The target is an ACT domain-containing protein from Lentisphaerota.

Target sequence: MAIRQLSIFLENRVGRLASVAKALGDAGINIRGLSVADTKDFGILRLIVDDVVAAENVLRSHDTVCQINDVTAVDVDNQPGGLAKVLTALNEAAVNVEYMYAIAEPKGVRPVMIFRFGDAKDAAMAALQKAGVHLYDEQDLLGK

Starting minibinder sequence: GYSLSISEDDDGAATIQVLAPASEVDEVAEDFEEQLDEAPFSEPAKRKLRRAFNDSLVLVRQAEDDAVAVLDLVAV

Here is the predicted structure of the unmutated complex.
């Protein structure tokens, strides 16, 4: 089961995130989770939104380089060791994790972790399901 | 609850790491300014970090209240 993430490539220009925010806000796009990684090697904004196709269209009409990527939304037990169970299952299957980030509040909310596996996605999902780890689909995560 | 860390990476660049619910963005912003004021970075590096942080907050303020924001920013 795959979730669609919008990936927005950031250049080193002042106000770029504000421009993206304005474009998405003007179009009524709701942000359900985000990760901003602006490192010395690259800058990337990762969004989980309610309407990823509309968001992509809006950003492309504003000359913003972006793409839609498949990611996996993983339920993490909200108790000590919940994330470790997931990572152990992936390690045992020798699955590489390209990146991960949280999209749920750490306290008082069931944690959801977003993972990108790339070429190893099928093996990763099989290993997680074999370990009894719940995976979200878009309907479960985004609410229809 | 949120976490905020301002530090230096392996190459000496000033970095910010944030994990926060969107609903706590105002507390994060106040904590950021307090920590940045005390940080041992150059004023140009502080200005770059402040700009990157404040630009990211525009998106965080638009997110659903229960959304989680993850920021990993560097002054380059």
């Amino acid at each position: 089961m795959a979730i669609r993430q919008l990936s927005i490539f950031l250049e080193n220009r002042v106000g770029r995130l504000a421009s993206v925010a304005k474009a998405l806000g003007d179009a009524g796009i709701n942000i359900r989770g985000l990760s901003v990684a602006d490192t010395k090697d690259f800058g990337i904004l990762r969004l989980i939104v309610d309407d990823v196709v509309a968001a992509e269209n809006v950003l492309r009409s504003h000359d913003t380089v972006c793409q839609i990527n498949d990611v996996t939304a993983v339920d993490v037990d909200n108790q000590p060791g919940g994330l470790a169970k997931v990572l152990t299952a992936l390690n045992e299957a020798a699955v590489n994790v390209e990146y991960m980030y949280a999209i749920a509040e750490p306290k008082g909310v069931r944690p959801v972790m977003i993972f990108r596996f790339g070429d190893a996605k099928d093996a990763a999902m099989a290993a997680l399901q074999k370990a009894g780890v719940h995976l979200y689909d878009e309907q479960d995560l985004l609410g229809k | 609850g949120y976490s905020l860390s301002i530090s230096e990476d392996d190459d000496g660049a000033a970095t910010i790491q944030v994990l926060a619910p969107a609903s706590e963005v105002d507390e994060v912003a106040e904590d950021f300014e307090e920590q940045l004021d005390e940080a041992p970075f150059s004023e140009p590096a502080k200005r770059k970090l402040r700009r990157a942080f404040n630009d990211s907050l525009v998106l965080v303020r638009q997110a659903e209240d229960d959304a989680v924001a993850v920021l990993d920013l560097v002054a380059v």

Every structure and effect described here came from computer predictions, judged at the binding interface, and none was measured.

Predicted affinity following V74R turned out higher than that of the starting design. Position 74 sat near the end of the binder's third strand, where valine's backbone had paired with that of the target's D38. Arginine kept a backbone hydrogen bond to D38 and also lay against the target's K40, a contact that the binder's V76 gave up. The binder's D72 picked up a contact with the target's A37. Since no salt bridge appeared, the benefit may have come from arginine's reach more than its charge. This mutant became the running best.

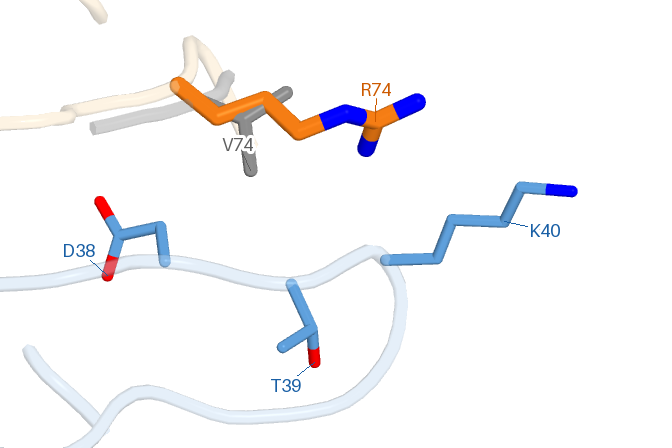
V74R beside the target's D38, T39 and K40, with the old side chain in gray, the new one in orange and target residues in blue. Throughout, dashed lines are the polar contacts of just the one model drawn; a bond that most other predictions lack is treated as absent in the text.

The next mutant was Q62V, and binding to the target dropped sharply, per the model. Q62, on the binder's second helix, had rested against the target's A21 and hydrogen-bonded to its backbone. Valine is shorter and its side chain cannot make that bond, which may have loosened the helix's hold. The mutant could not be placed reliably on the target, so its own contacts were unknown.

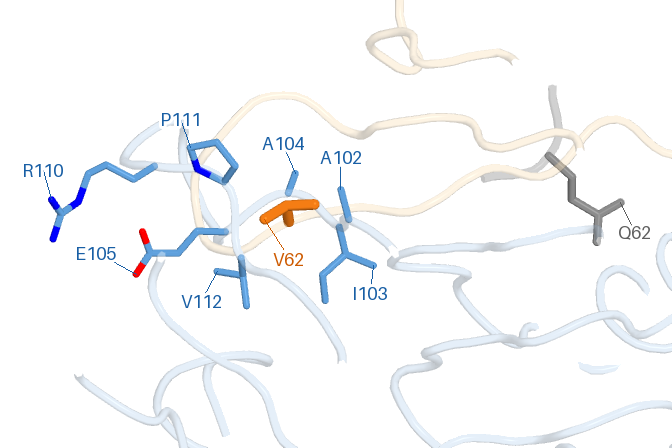
Q62V overlaid on the earlier design's pose, with target residues including A102, I103, A104 and E105.

Mutant S56E/A63Y behaved as a severely compromised binder in the prediction, with no dependable binding position. The binder's S56, on the second helix, had hydrogen-bonded to the target's R13, while A63, in the following loop, had nestled against the target's I31. Both replacements were larger and could have crowded the interface, but this pair alone could not show which mattered.

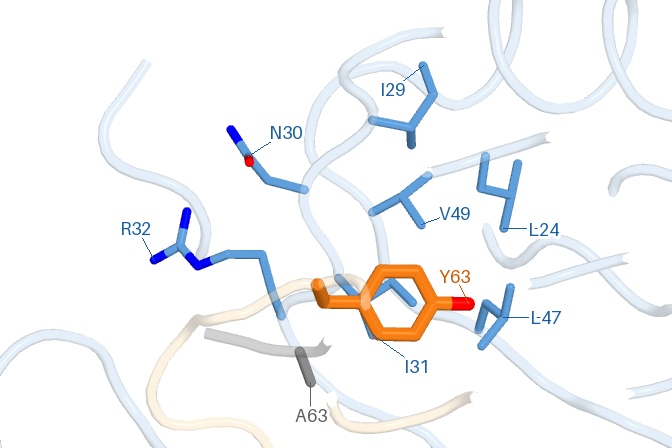
A63Y overlaid on the earlier design's pose, near target residues including L24, N30, I31 and R32.

The L71K mutant looked, computationally, like a far worse binder than the running best. L71 lay midway along the binder's third strand, against the target's V36. The model found no convincing arrangement for the mutant, but a likely problem was the exchange of a greasy, branched side chain for a charged one beside a nonpolar partner.

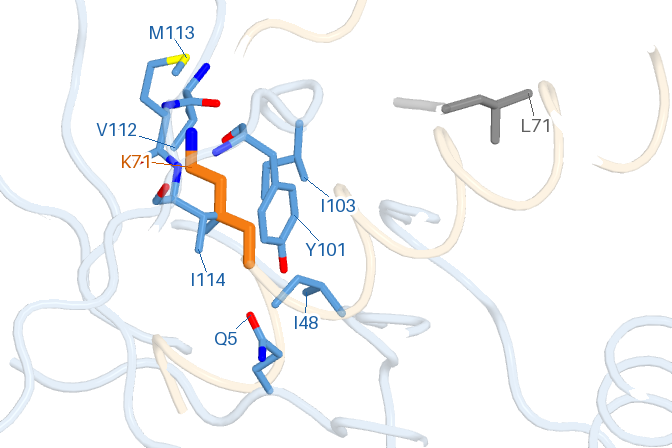
L71K overlaid on the earlier design's pose, with target residues including I48, Y101, I103 and I114.

Following D72N/V76N, the binder was predicted to hold the target more tightly. At binder position 72, asparagine preserved the backbone hydrogen bonds to the target's V36 and D38, though the contact with A37 went. At the binder's tip, V76 had been making no lasting contact, whereas N76 hydrogen-bonded to the backbone of the target's T39 and touched K40. That new anchor could explain the gain, as could removing a negative charge near the target's D38. Neither mutation was tested alone, and both were carried forward.

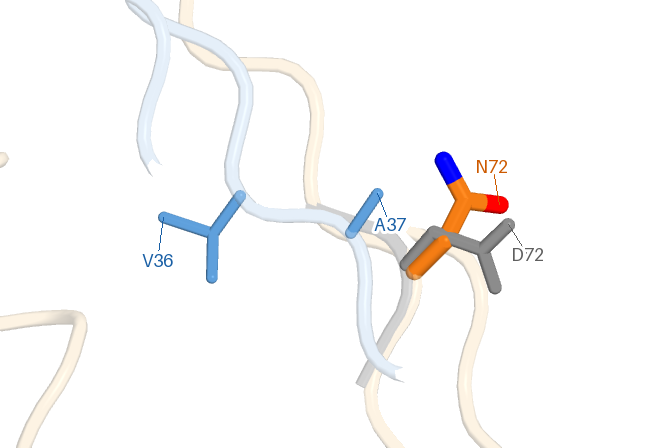
D72N next to the target's V36 and A37.

Carrying N72F, the binder formed a modelled interaction much weaker than that of the running best. Phenylalanine made the same backbone bonds to the target's V36 and D38 as asparagine had, but the binder's R74 lost its hydrogen bond to D38. The ring may have disturbed the end of the strand, although that loss only partly accounted for so large a drop.

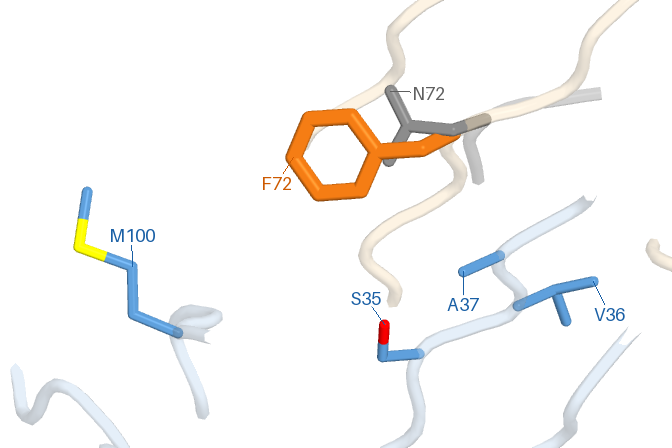
N72F with the target's S35, V36, A37 and M100.

Computed affinity after A69E came out far lower. A69, in the binder's third strand, had set its methyl group against the target's L34. No trustworthy complex emerged with glutamate, which suggested that a longer, charged side chain fitted poorly in this nonpolar spot.

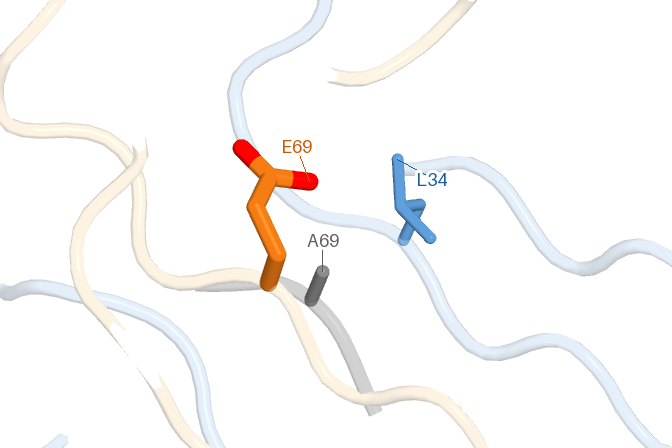
A69E beside the target's L34.

A63Y was then tried by itself, and modelled binding fell steeply, again without a well-defined complex. Tyrosine at this loop position was therefore enough to do the damage without S56E, whose own effect remained unknown. The space where the binder's alanine met the target's I31 was probably too tight for an aromatic ring.

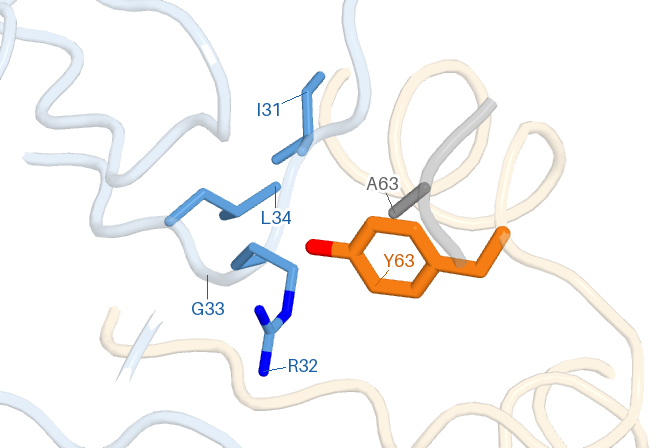
A63Y with the target's I31, R32, G33 and L34.

Mutant A69R behaved, in the model, as a badly weakened binder whose position on the target was uncertain. Arginine replaced the same small contact with the target's L34 that glutamate had. Since opposite charges fared alike, the trouble was probably bulk, the burial of a charge, or both.

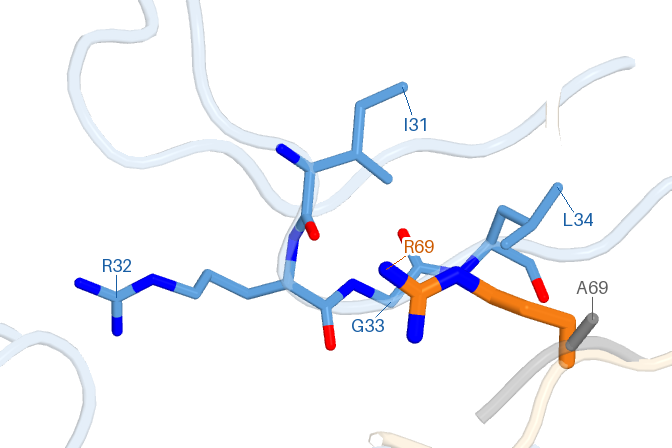
A69R overlaid on the earlier design's pose, near the target's I31, R32, G33 and L34.

The V68M/V70F/L71Q/L73H mutant looked like a much poorer binder than the running best in the prediction. All four positions lay on the binder's third strand. V68 had touched the target's A102, I103 and A104, V70 had touched S35 and Y101, and both had made backbone bonds to the target's strand. L71 and L73 had shared the target's V36. Enlarging the valines while making the leucines polar may have spoiled the fit on both faces of the strand, but with no credible complex, no single mutation could be blamed.

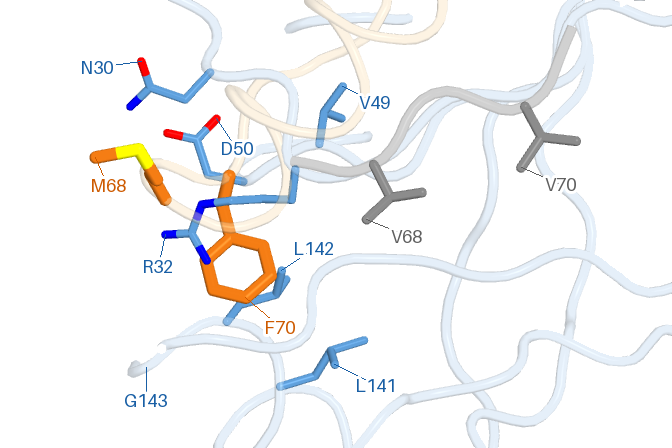
V70F and V68M overlaid on the earlier design's pose, with target residues including N30, R32, V49 and L142.

With L71A, the binder was expected to bind far less tightly, and the model could not settle on where it sat. Alanine removed most of the side chain that had met the target's V36, without adding a charge. Taken with L71K, this suggested that the position needed leucine's nonpolar bulk, whether to cover V36 or to support the binder's own fold.

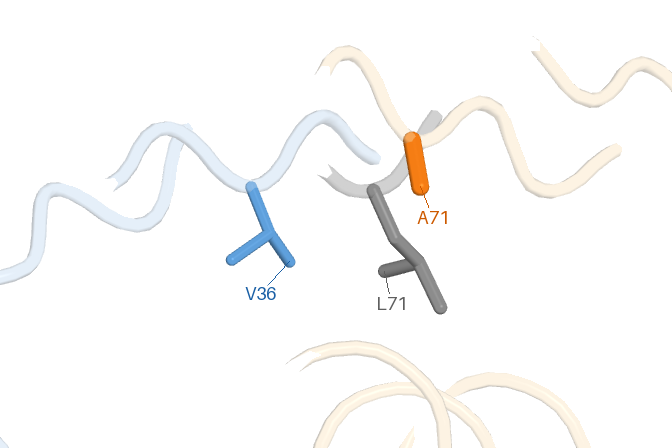
L71A next to the target's V36.

Carrying L59E/A69V/N72E/L73M, the binder had a predicted interaction far weaker than the running best's. L59, on the binder's second helix, had sat among the target's L17, A21 and L45, an unwelcoming place for a charge. The other mutations enlarged the side chain facing the target's L34, returned an acid to the vicinity of D38 and altered a contact with V36. Any of these could have contributed, and there was no reliable structure to separate them.

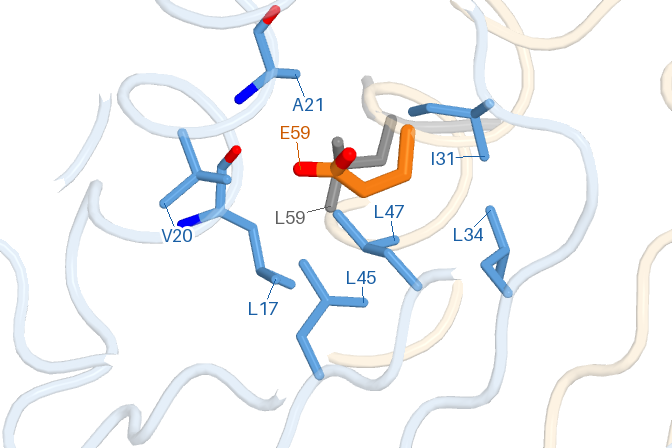
L59E among the target's L17, V20, A21, I31, L34, L45 and L47.

Predicted affinity following S56F proved much lower. In the running best, the binder's S56 only grazed the target's R13, L17 and V36. Phenylalanine pressed against V36, and the binder's D55 gained hydrogen bonds to the backbone of the target's G15 and R16. However, the binder's L73 lost V36, and R74 lost both D38 and K40. The ring seemed to have taken L73's place and pried away the end of the strand, at a cost the new contacts did not repay.

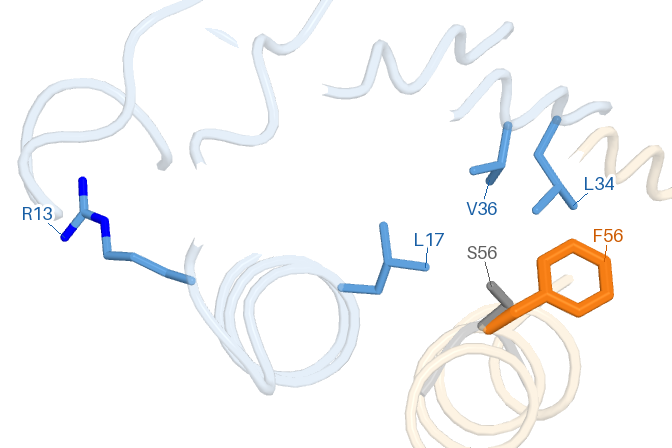
S56F with the target's R13, L17, L34 and V36.

Next came P44D/A52R/L57A/V68I, and binding rose, per the model. On the binder's second helix, A52 had only brushed the target's R13 and D38. R52 formed a salt bridge with D38 and lay along R13, despite their shared positive charge. On the third strand, I68 kept valine's backbone bond to the target's L34 and its contacts with A102 to A104. Binder positions 44 and 57 made no sustained target contact before or after, while the binder's D55 gained a contact with L17 and R74 gained one with D38. The salt bridge was a plausible contributor, though it was never isolated. All four mutations entered the running best.

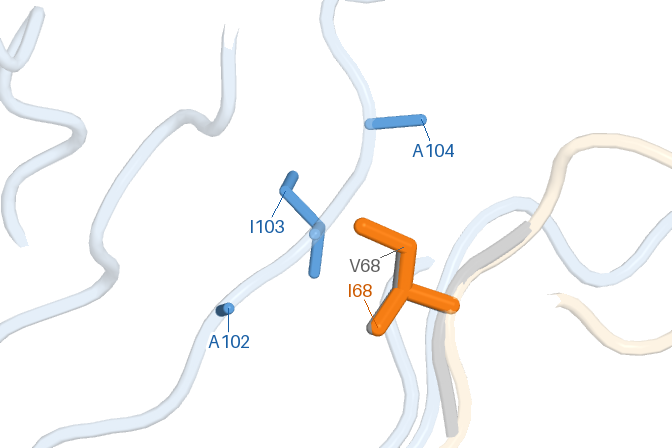
V68I against the target's A102, I103 and A104.

Mutant E8R/D37E behaved in the prediction about as well as the running best. Position 8, on the binder's first strand, and position 37, on its first helix, stayed clear of the target with either side chain. That probably explained why even a charge reversal went unnoticed. The mutations were not kept.

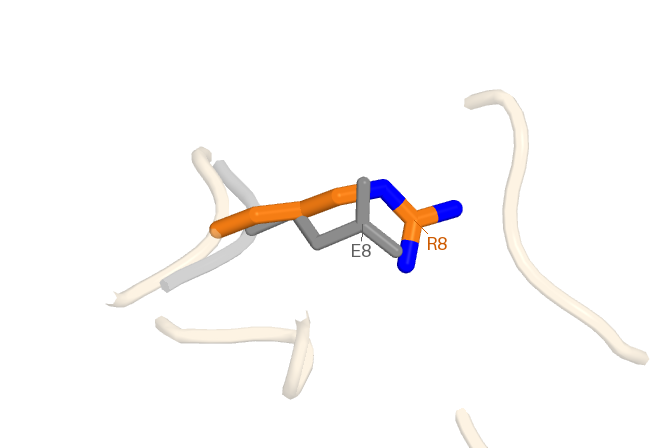
E8R, with no target residue close enough to be drawn.

The A63V/I68W mutant looked like a far worse binder than the running best, as modelled. The binder's V63 still touched the target's I31 and added L34, which the binder's V60 now also reached, but L59 lost its contact with I31. W68 remained against the target's I103 and A104 while losing A102 and the backbone hydrogen bond to L34. The extra bulk may have unseated the start of the strand, though the share of each mutation was unclear.

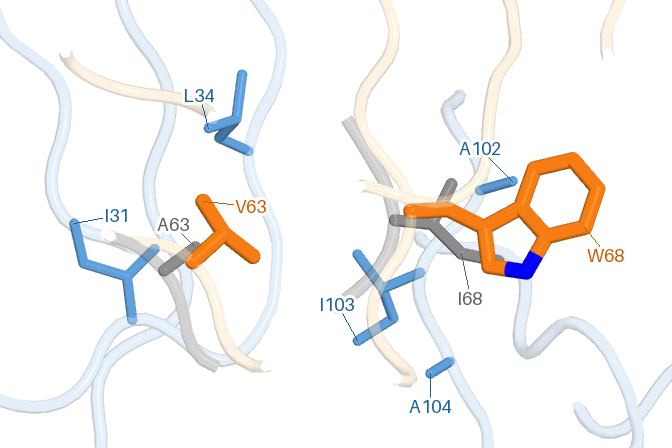
I68W and A63V with the target's I31, L34, A102, I103 and A104.

Following S23A/V25I, the binder was predicted to bind about as tightly as the running best. Neither position, one in a binder loop and the other in the first helix, engaged the target before or after. The binder's D11 gained some contact with the target's K40, to no evident benefit, and the running best stayed as it was.

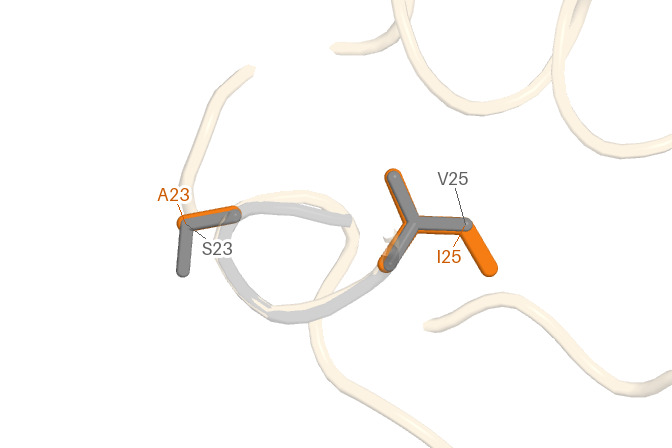
S23A and V25I, with no target residue near enough to be drawn.

Carrying S56A/L59M/E64N/V70H, the binder formed a computed interaction that roughly matched that of the running best. A56 stayed at the fringe of the target's L17. M59 remained in the nonpolar patch, keeping the target's A21 and L45 and trading I31 and L34 for L17 and V20. In the binder's loop, N64 retained the backbone bond to the target's I31 but gave up glutamate's salt bridge with R32 and its contact with N30. H70 kept the strand pairing and the contacts with the target's S35 and Y101, losing A102. Elsewhere, the binder's D55 gained hydrogen bonds to the backbone of the target's R16 and L17, while Q62 lost its bond to A21. Gains and losses may have cancelled, and the mutations were not adopted.

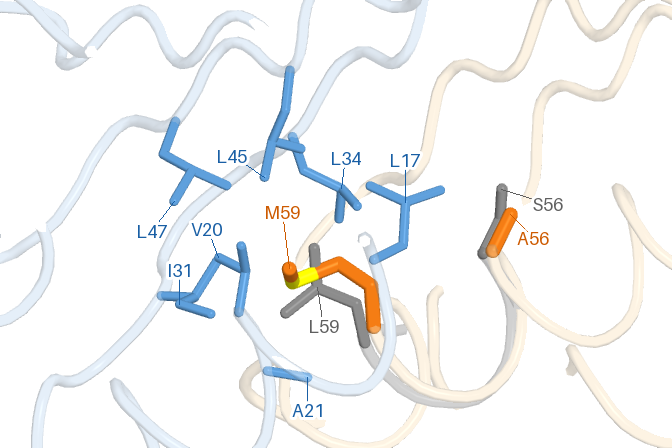
L59M and S56A, with target residues including L17, V20, A21, L34 and L45.

The best design overall carried P44D/A52R/L57A/V68I/D72N/V74R/V76N. It was predicted to bind far better than the starting design, with a confidently modelled interface.

Final sequence: GYSLSISEDDDGAATIQVLAPASEVDEVAEDFEEQLDEAPFSEDAKRKLRRRFNDSAVLVRQAEDDAIAVLNLRAN

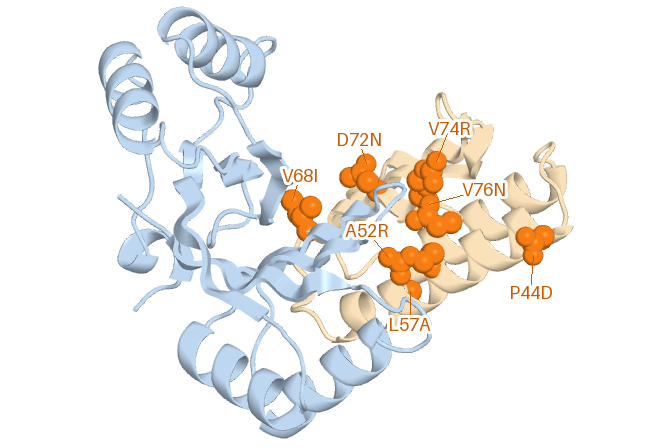
The whole final complex, with the target in pale blue, the binder in pale orange and side chains that differ from the start as orange spheres.

The predictions favored a binder that paired its third strand with the target's L34 to D38, through the backbone at binder positions 68, 70, 72 and 74. Along that strand they favored valine or isoleucine at 68, a small alanine at 69 against the target's L34, and leucines at 71 and 73 against V36, with the evidence clearest for 71. Position 70 accepted valine or, alongside other changes, histidine. On the helix and its following loop, they favored a nonpolar leucine or methionine at 59, glutamine at 62 and small residues at 56 and 63. Every predicted improvement included a polar residue near the target's D38 to K40, ending with R52, N72, R74 and N76 in the binder, although only R74 was shown to help on its own.

The predictions argued against charges at binder positions 69 and 71, shrinking L71, valine at 62, and aromatic rings at 56, 63, 72 and possibly 68. Overall, they favored leaving the snug nonpolar center intact and adding polar contacts at its edge.